Reading a nanobody interface on a PqqD family protein, one substitution at a time

A binder for this site has to satisfy two kinds of surface at once. The target is a bacterial PqqD family protein, and the face in question combines exposed strands with a neighbouring helix. Greasy side chains such as Ile22, Leu27, Leu29, Val36, Ile81, Phe85 and Leu88 lie close to charged ones such as Glu23, Lys31, Lys35, Arg80 and Glu84. A side chain that suits one spot may therefore be wrong for the next one along.

The target's sequence is: MAERTQPNKICRPREDLGIERIEDDLLILDKRNQKVHQLNTTASVIWANIIAGQETDGIVREIVETFDISPEVASQDVTRIVDEFCALGLLENPAEHSNH

The binder is a nanobody, a single antibody domain that makes contact mostly through its CDR loops. Its starting sequence is: EVQLVESGGGLVQPGGSLRLSCAASGFTDTNYVMAWFRQAPGKEREGVSGIISRNGNTYYADSVKGRFTISSDNAKNTVYLQMNSLRPEDTAVYYCARFPLPDGGPSIYTTPLYWGKGTLVTVSS

Residues are numbered sequentially along each chain as shown, not by an antibody scheme. All structures and outcomes here are computed, not measured, and real binding may differ.

In the starting model, the long CDR3 does most of the work. Its backbone pairs with the target's backbone at Gln34, Val36, Gln38 and Asn40, much as one strand lies beside another. Phe99 and Ile108 of the binder cover greasy patches, while Ile52 and Tyr59 in CDR2 reach Ile22 and Glu20 of the target. Each mutant below is compared with the incumbent, the best design so far, which at first is this starting design.

We look first at S107T, in CDR3. The predicted call is that it does nothing to binding, so the starting design remains the incumbent. Ser107 pairs through its backbone with the target's Asn40, hydrogen-bonds to Arg80 and rests against Ile81. Thr107 keeps all of this and adds contact with Asn40 and Ala43. The likely reason for so little change is that threonine is only slightly larger and keeps the hydroxyl group. The extra contact brings no predicted gain.

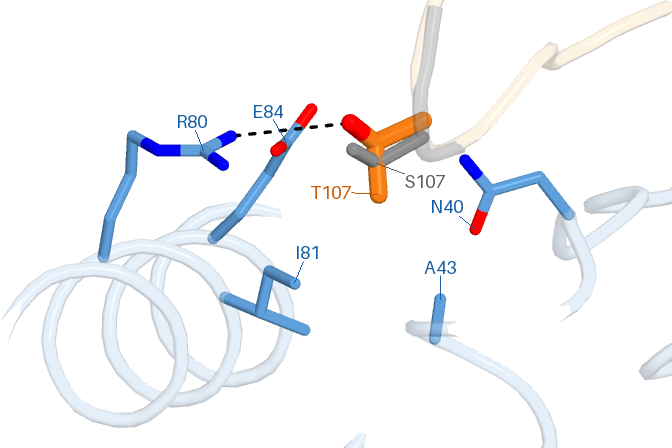
Close-up of S107T, with the old side chain in gray, the new one in orange and the target's Asn40, Ala43, Arg80, Ile81 and Glu84 in blue. Throughout, dashed lines are the polar contacts of just the one model drawn; some don't hold up in repeat predictions, and the text doesn't count them.

The next mutant, S107F + L113N, changes two CDR3 positions and leaves the binder, by prediction, a far weaker one. The incumbent stays. Ser107 has the contacts just described, while Leu113 pairs through its backbone with the target's Gln34 and lies against Gln34 and Lys35. The model of the mutant is too uncertain for its new contacts to be read. One plausible factor is that phenylalanine is bulky and has no hydroxyl group to offer Arg80, but the two substitutions come together and the loss cannot be divided between them.

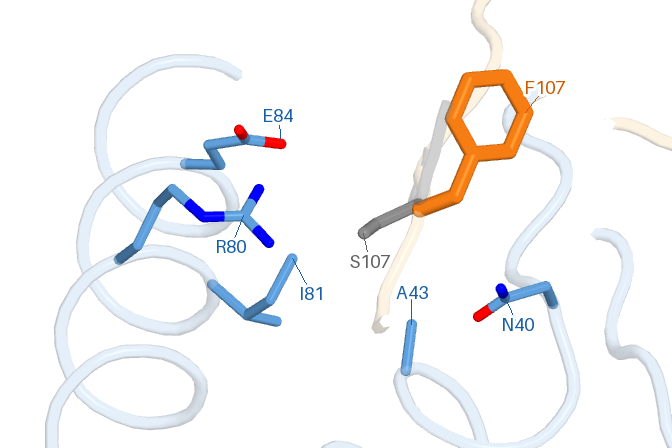
Close-up of S107F beside the target's Asn40, Ala43, Arg80, Ile81 and Glu84.

On this prediction, P100R + T111S, again in CDR3, would make binding stronger, and the mutant becomes the incumbent. The contacts offer little explanation. Neither Pro100 nor Arg100 holds any steady contact with the target, and residue 111 keeps the same backbone pairing with the target's Val36 whether it is threonine or serine. The gain belongs to the pair, and its source stays open.

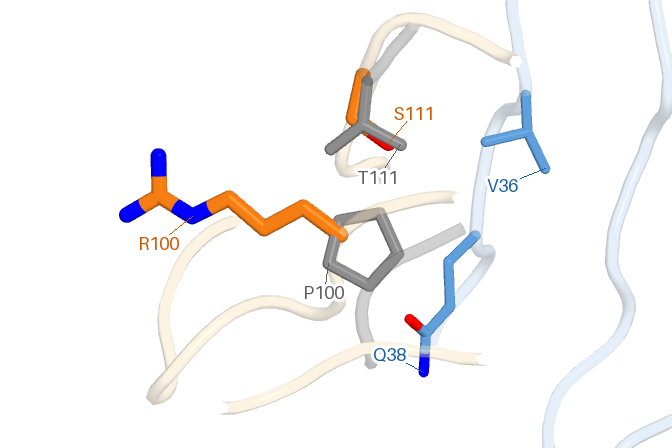
Close-up of P100R and T111S near the target's Val36 and Gln38.

The P106A + P112E mutant is predicted to bind the target better, and it too is carried forward as the incumbent. Both positions are in CDR3. Residue 106 only grazes the target's Asn40, before and after. Residue 112 changes much more: Pro112 brushes Gln34 and Lys35, whereas Glu112 lies against Lys35 and forms a salt bridge with it. The attraction between opposite charges probably helps, although no mutant tests P112E without P106A.

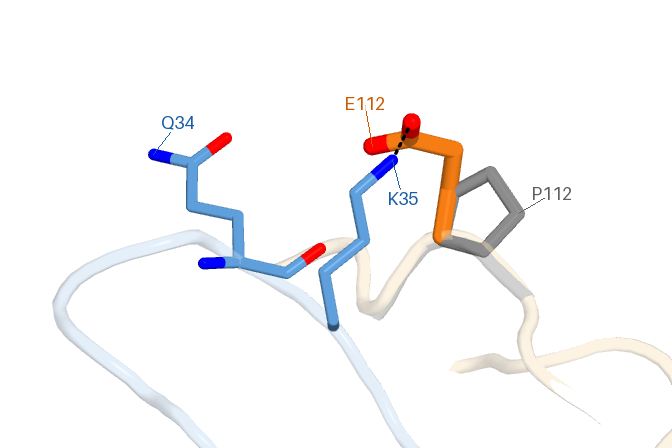
Close-up of P112E beside the target's Gln34 and Lys35.

For binding to the target, I52N + I108F is predicted to be strongly detrimental, and the incumbent is kept. In CDR2, Ile52 lies against the target's Ile22 and Glu23, and Asn52 hardly meets either. In CDR3, Ile108 sits among Glu84, Phe85 and Leu88. Phe108 keeps those neighbours and also reaches Leu39, Ala43 and Ile81. Nearby, Leu113 gains contact with Leu29, but Ser107 loses both its hydrogen bond to Arg80 and its contact with Ile81. The larger phenylalanine may be crowding Ser107 out, though the share of the loss due to each substitution is unknown.

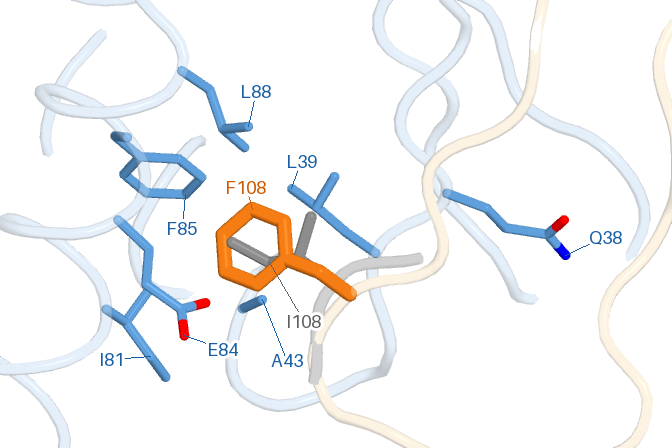
Close-up of I108F among the target's Gln38, Leu39, Ala43, Ile81, Glu84, Phe85 and Leu88.

If we introduce L113Y alone, what we expect from the prediction is much looser binding, so the incumbent does not change. In the incumbent, Leu113 pairs with the target's Gln34 through its backbone and lies against Gln34, Lys35 and Val36. Tyr113 keeps all of that and adds Leu29. Elsewhere, the binder's framework residue Glu44 gains a salt bridge with the target's Lys31, while Pro102 loses its contact with Gln38. The contacts gained outnumber the one lost, so they do not account for the drop. Tyrosine's greater size may carry a cost that a list of contacts misses.

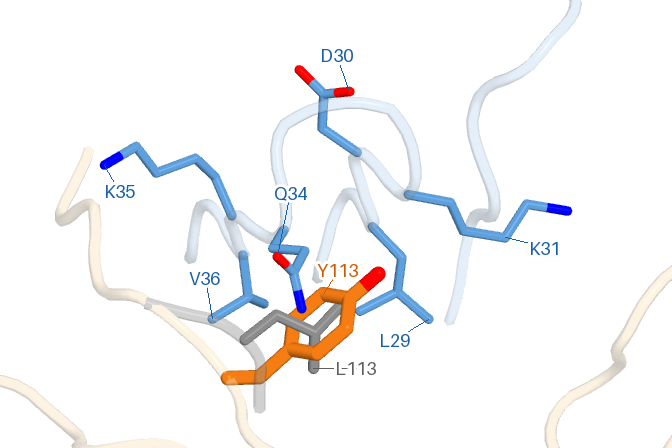
Close-up of L113Y near the target's Leu29, Asp30, Lys31, Gln34, Lys35 and Val36.

With S107R + L113S, the predicted call is that it greatly reduces binding, and the incumbent holds. Arg107 keeps the backbone pairing with the target's Asn40 and the contact with Ile81, and it gains a salt bridge with Asp77. It also puts a positive charge close to Arg80, where Ser107 had a hydrogen bond. Ser113 loses Leu113's backbone pairing and nearly all its contact. Farther off, the binder's Tyr59 comes away from Ile22 and Phe99 from Leu27. Repulsion between like charges at Arg80 is one likely contributor, but the two substitutions cannot be separated.

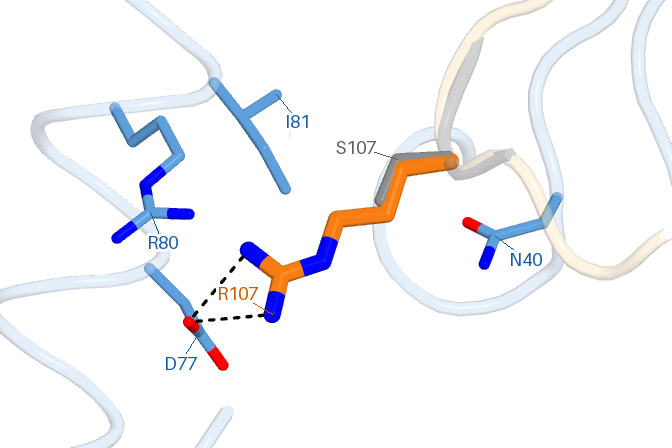
Close-up of S107R near the target's Asn40, Asp77, Arg80 and Ile81.

The CDR3 pair I108Q + T110L leaves the binder, on the model's estimate, far weaker, and the incumbent remains. Ile108 occupies the pocket lined by the target's Glu84, Phe85 and Leu88, while Thr110 lies against Lys35 and His37 and hydrogen-bonds to His37. The mutant's own placement is too uncertain to describe. Polar glutamine is probably a poor match for the greasy side of that pocket, but T110L may matter as much.

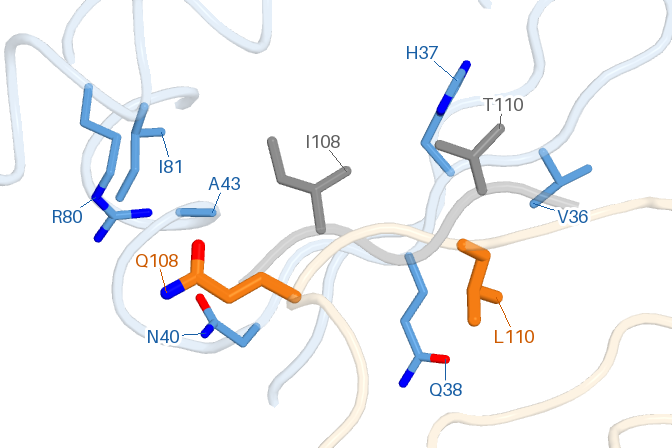
Close-up of I108Q and T110L with the target's Val36, His37, Gln38, Asn40, Ala43, Arg80 and Ile81.

On this prediction, Y109F in CDR3 would make binding no different, and the incumbent is unchanged. Residue 109 pairs with the target's Gln38 through its backbone, and it does so equally as tyrosine or phenylalanine. The two side chains differ only by a hydroxyl group, which has no recorded contact with the target, so its removal plausibly costs nothing.

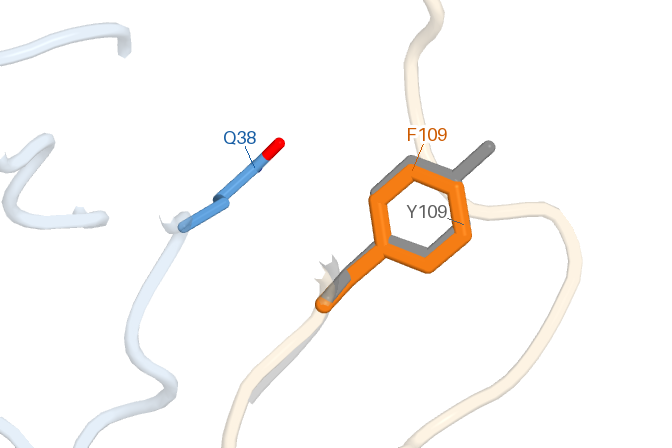
Close-up of Y109F beside the target's Gln38.

The V33W + L113Y mutant is predicted to bind the target much worse, and the incumbent stays in place. In CDR1, Val33 scarcely meets the target's Ile22, while Trp33 lies squarely on Ile22 and Leu27. Tyr113 again keeps leucine's contacts and adds Leu29, and Ile52 loses its contact with Glu23. Since L113Y is also predicted to be far worse alone, it may well account for the drop here. The broad, greasy tryptophan does not rescue it, and what V33W does by itself is unknown.

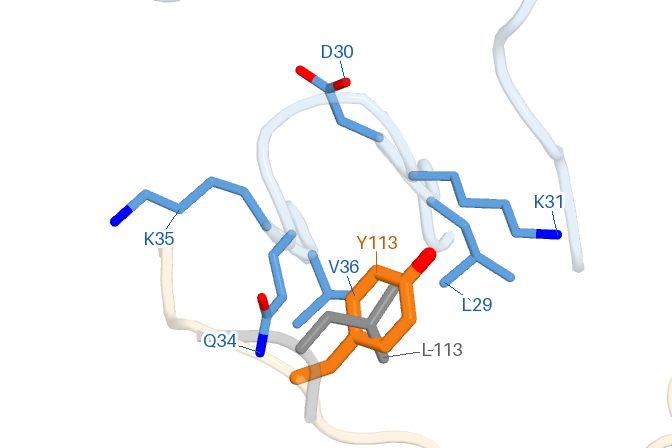
Close-up of L113Y, here combined with V33W, near the target's Leu29, Asp30, Lys31, Gln34, Lys35 and Val36.

For binding to the target, I108M is predicted to be detrimental, though less severely than the double mutants at this position, and the incumbent is retained. Met108 keeps isoleucine's contacts with Glu84, Phe85 and Leu88 and adds Leu39. Ser107 gains a hydrogen bond to Glu84, and Leu113 gains contact with Leu29. Nothing is recorded as lost, so the contacts do not explain the result.

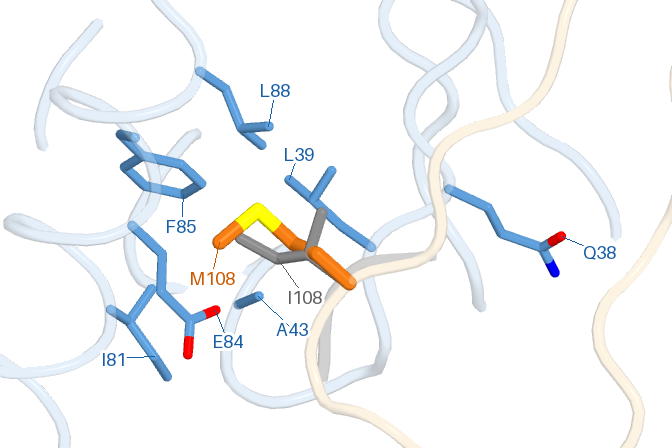
Close-up of I108M among the target's Gln38, Leu39, Ala43, Ile81, Glu84, Phe85 and Leu88.

If we introduce P102S in CDR3, what we expect from the prediction is tighter binding, and this mutant becomes the incumbent. Pro102 merely lies against the target's Gln38, whereas Ser102 hydrogen-bonds to Gln38 through its backbone. The gain belongs to this one substitution. A likely reason is that proline's ring restricts hydrogen bonding by its own backbone, and serine lifts that restriction beside a polar partner.

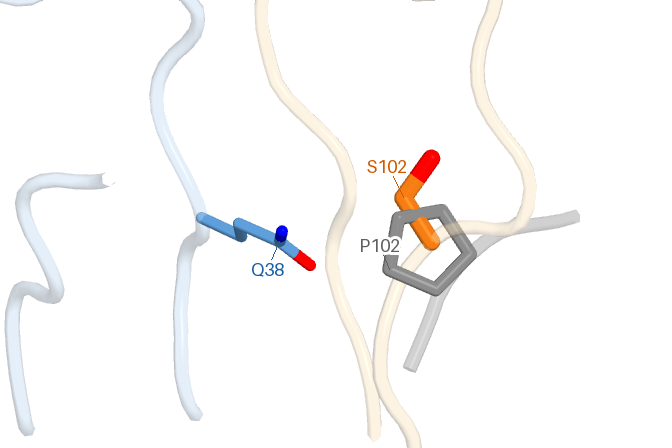
Close-up of P102S beside the target's Gln38.

Next comes N57K + G104D, one substitution in CDR2 and one in CDR3. The predicted call is no real effect on binding, so the incumbent stands. Asn57 barely meets the target's Glu23, while Lys57 forms a salt bridge with it. Residue 104 has no steady contact either way, though neighbouring Gly105 gains a backbone hydrogen bond to Asn40. Opposite charges do meet at Glu23, but the pair as a whole shows no predicted benefit.

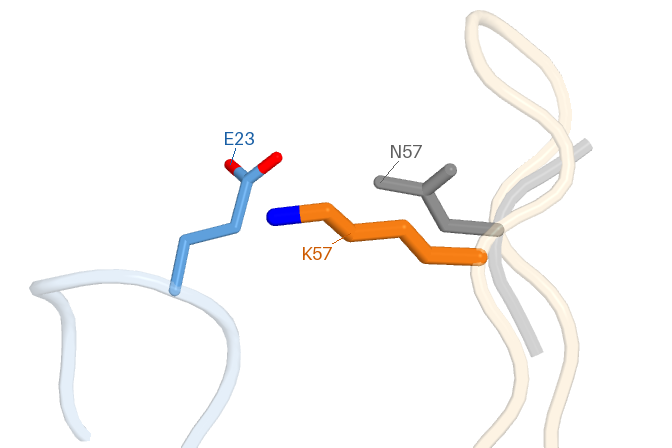
Close-up of N57K beside the target's Glu23.

The N57K + Y109F mutant leaves the binder about equally good, by prediction, and the incumbent is again unchanged. This time Lys57 only skims Glu23 and forms no salt bridge, so that interaction does not look dependable. Phe109 keeps the backbone pairing with Gln38, as it does alone.

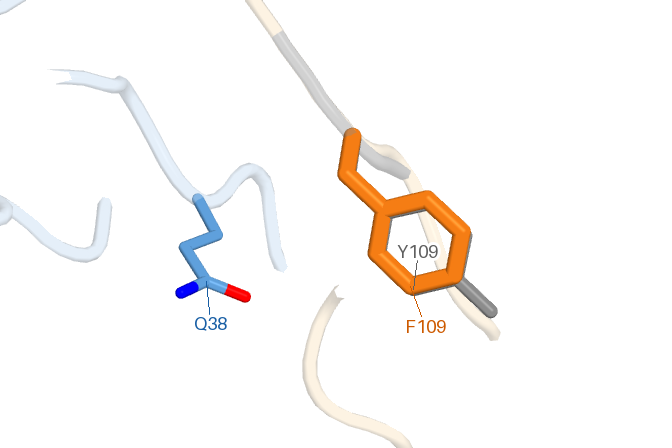
Close-up of Y109F, here combined with N57K, beside the target's Gln38.

On this prediction, Y59P + F99R would make binding far weaker, and the incumbent is kept. Tyr59 in CDR2 lies against the target's Ile22, and its side chain hydrogen-bonds to the backbone of Glu23. Phe99 in CDR3 covers Leu27 and Val36. The mutant cannot be placed reliably, so its contacts are unknown. Charged arginine is probably ill suited to the greasy patch that Phe99 covers, but the loss of Tyr59 could contribute just as much.

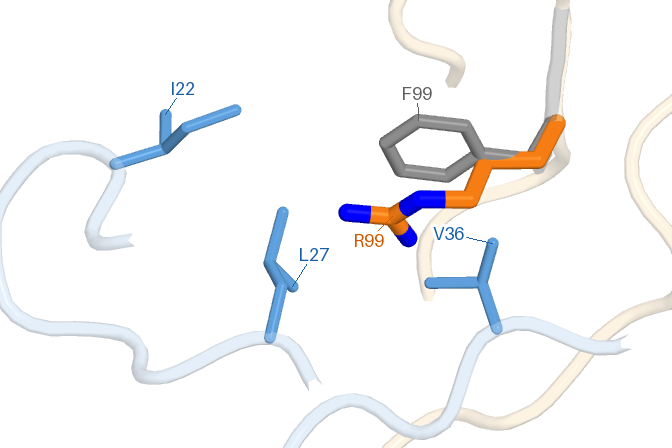
Close-up of F99R, laid onto the earlier design's pose, near the target's Ile22, Leu27 and Val36.

The S102E + T110L mutant, with both changes in CDR3, is predicted to bind the target much worse, and the incumbent remains. Glu102 keeps the backbone hydrogen bond to the target's Gln38. Leu110 still lies against Lys35 and His37 but loses the hydrogen bond to His37, as expected for a side chain with no polar group. That loss is the visible change, although S102E may also play a part.

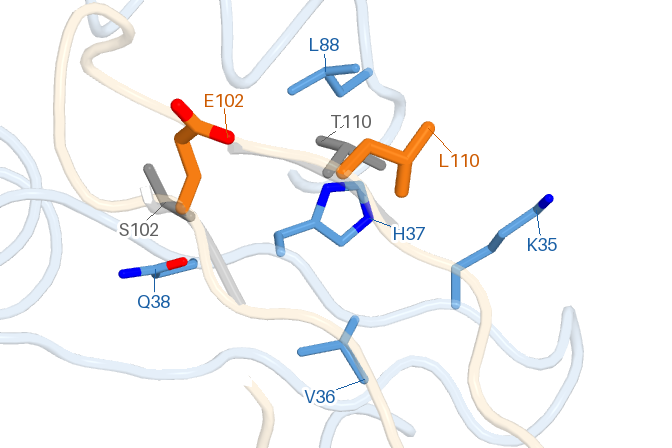
Close-up of S102E and T110L near the target's Lys35, Val36, His37, Gln38 and Leu88.

The best design overall is therefore the P102S mutant, which also carries P100R, T111S, P106A and P112E. It is predicted to bind far better than the starting design. Its sequence is: EVQLVESGGGLVQPGGSLRLSCAASGFTDTNYVMAWFRQAPGKEREGVSGIISRNGNTYYADSVKGRFTISSDNAKNTVYLQMNSLRPEDTAVYYCARFRLSDGGASIYTSELYWGKGTLVTVSS

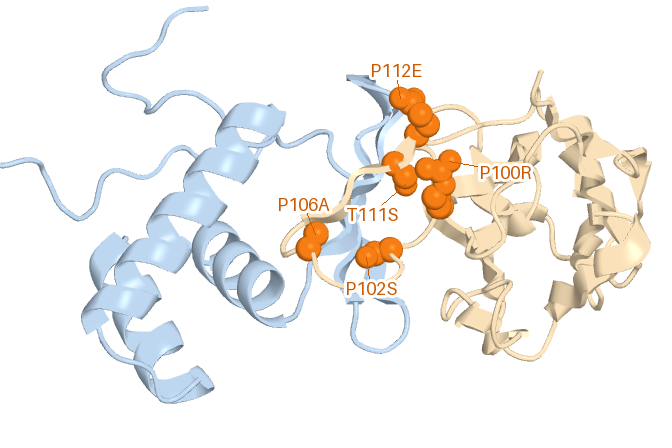
The whole final complex, with the target in pale blue, the binder in pale orange and the side chains that differ from the start shown as orange spheres.

What does this target want from a binder? The predictions favor a CDR3 whose backbone runs along the target from Gln34 to Asn40, with side chains matched to each local patch. Position 113 favors leucine: tyrosine is far worse alone, and asparagine and serine appear only in pairs that fail badly. Position 108 favors isoleucine against Phe85 and Leu88. Methionine is worse there even with more contacts, and phenylalanine and glutamine both occur in much weaker pairs. Position 107 favors a small side chain with a hydroxyl group near Arg80, either serine or threonine, and the pairs that bring in phenylalanine or arginine do poorly.

At position 102, serine is favored over proline beside Gln38. Glutamate at 112 is a promising partner for Lys35, though it is tested only alongside P106A. Threonine at 110 looks worth keeping for His37, since both pairs containing leucine there are far worse. Greasy Ile52 and aromatic Tyr59 and Phe99 also seem worth keeping, with the caution that each is changed only in company. Position 109 accepts tyrosine or phenylalanine, and lysine at 57 brings no predicted gain in either pair that carries it.

The things to avoid are bulk at 113, positive charge beside Arg80, and polar or charged replacements on the greasy patches. More contact is not a reliable guide either: several mutants here gain contacts and are still predicted to bind worse.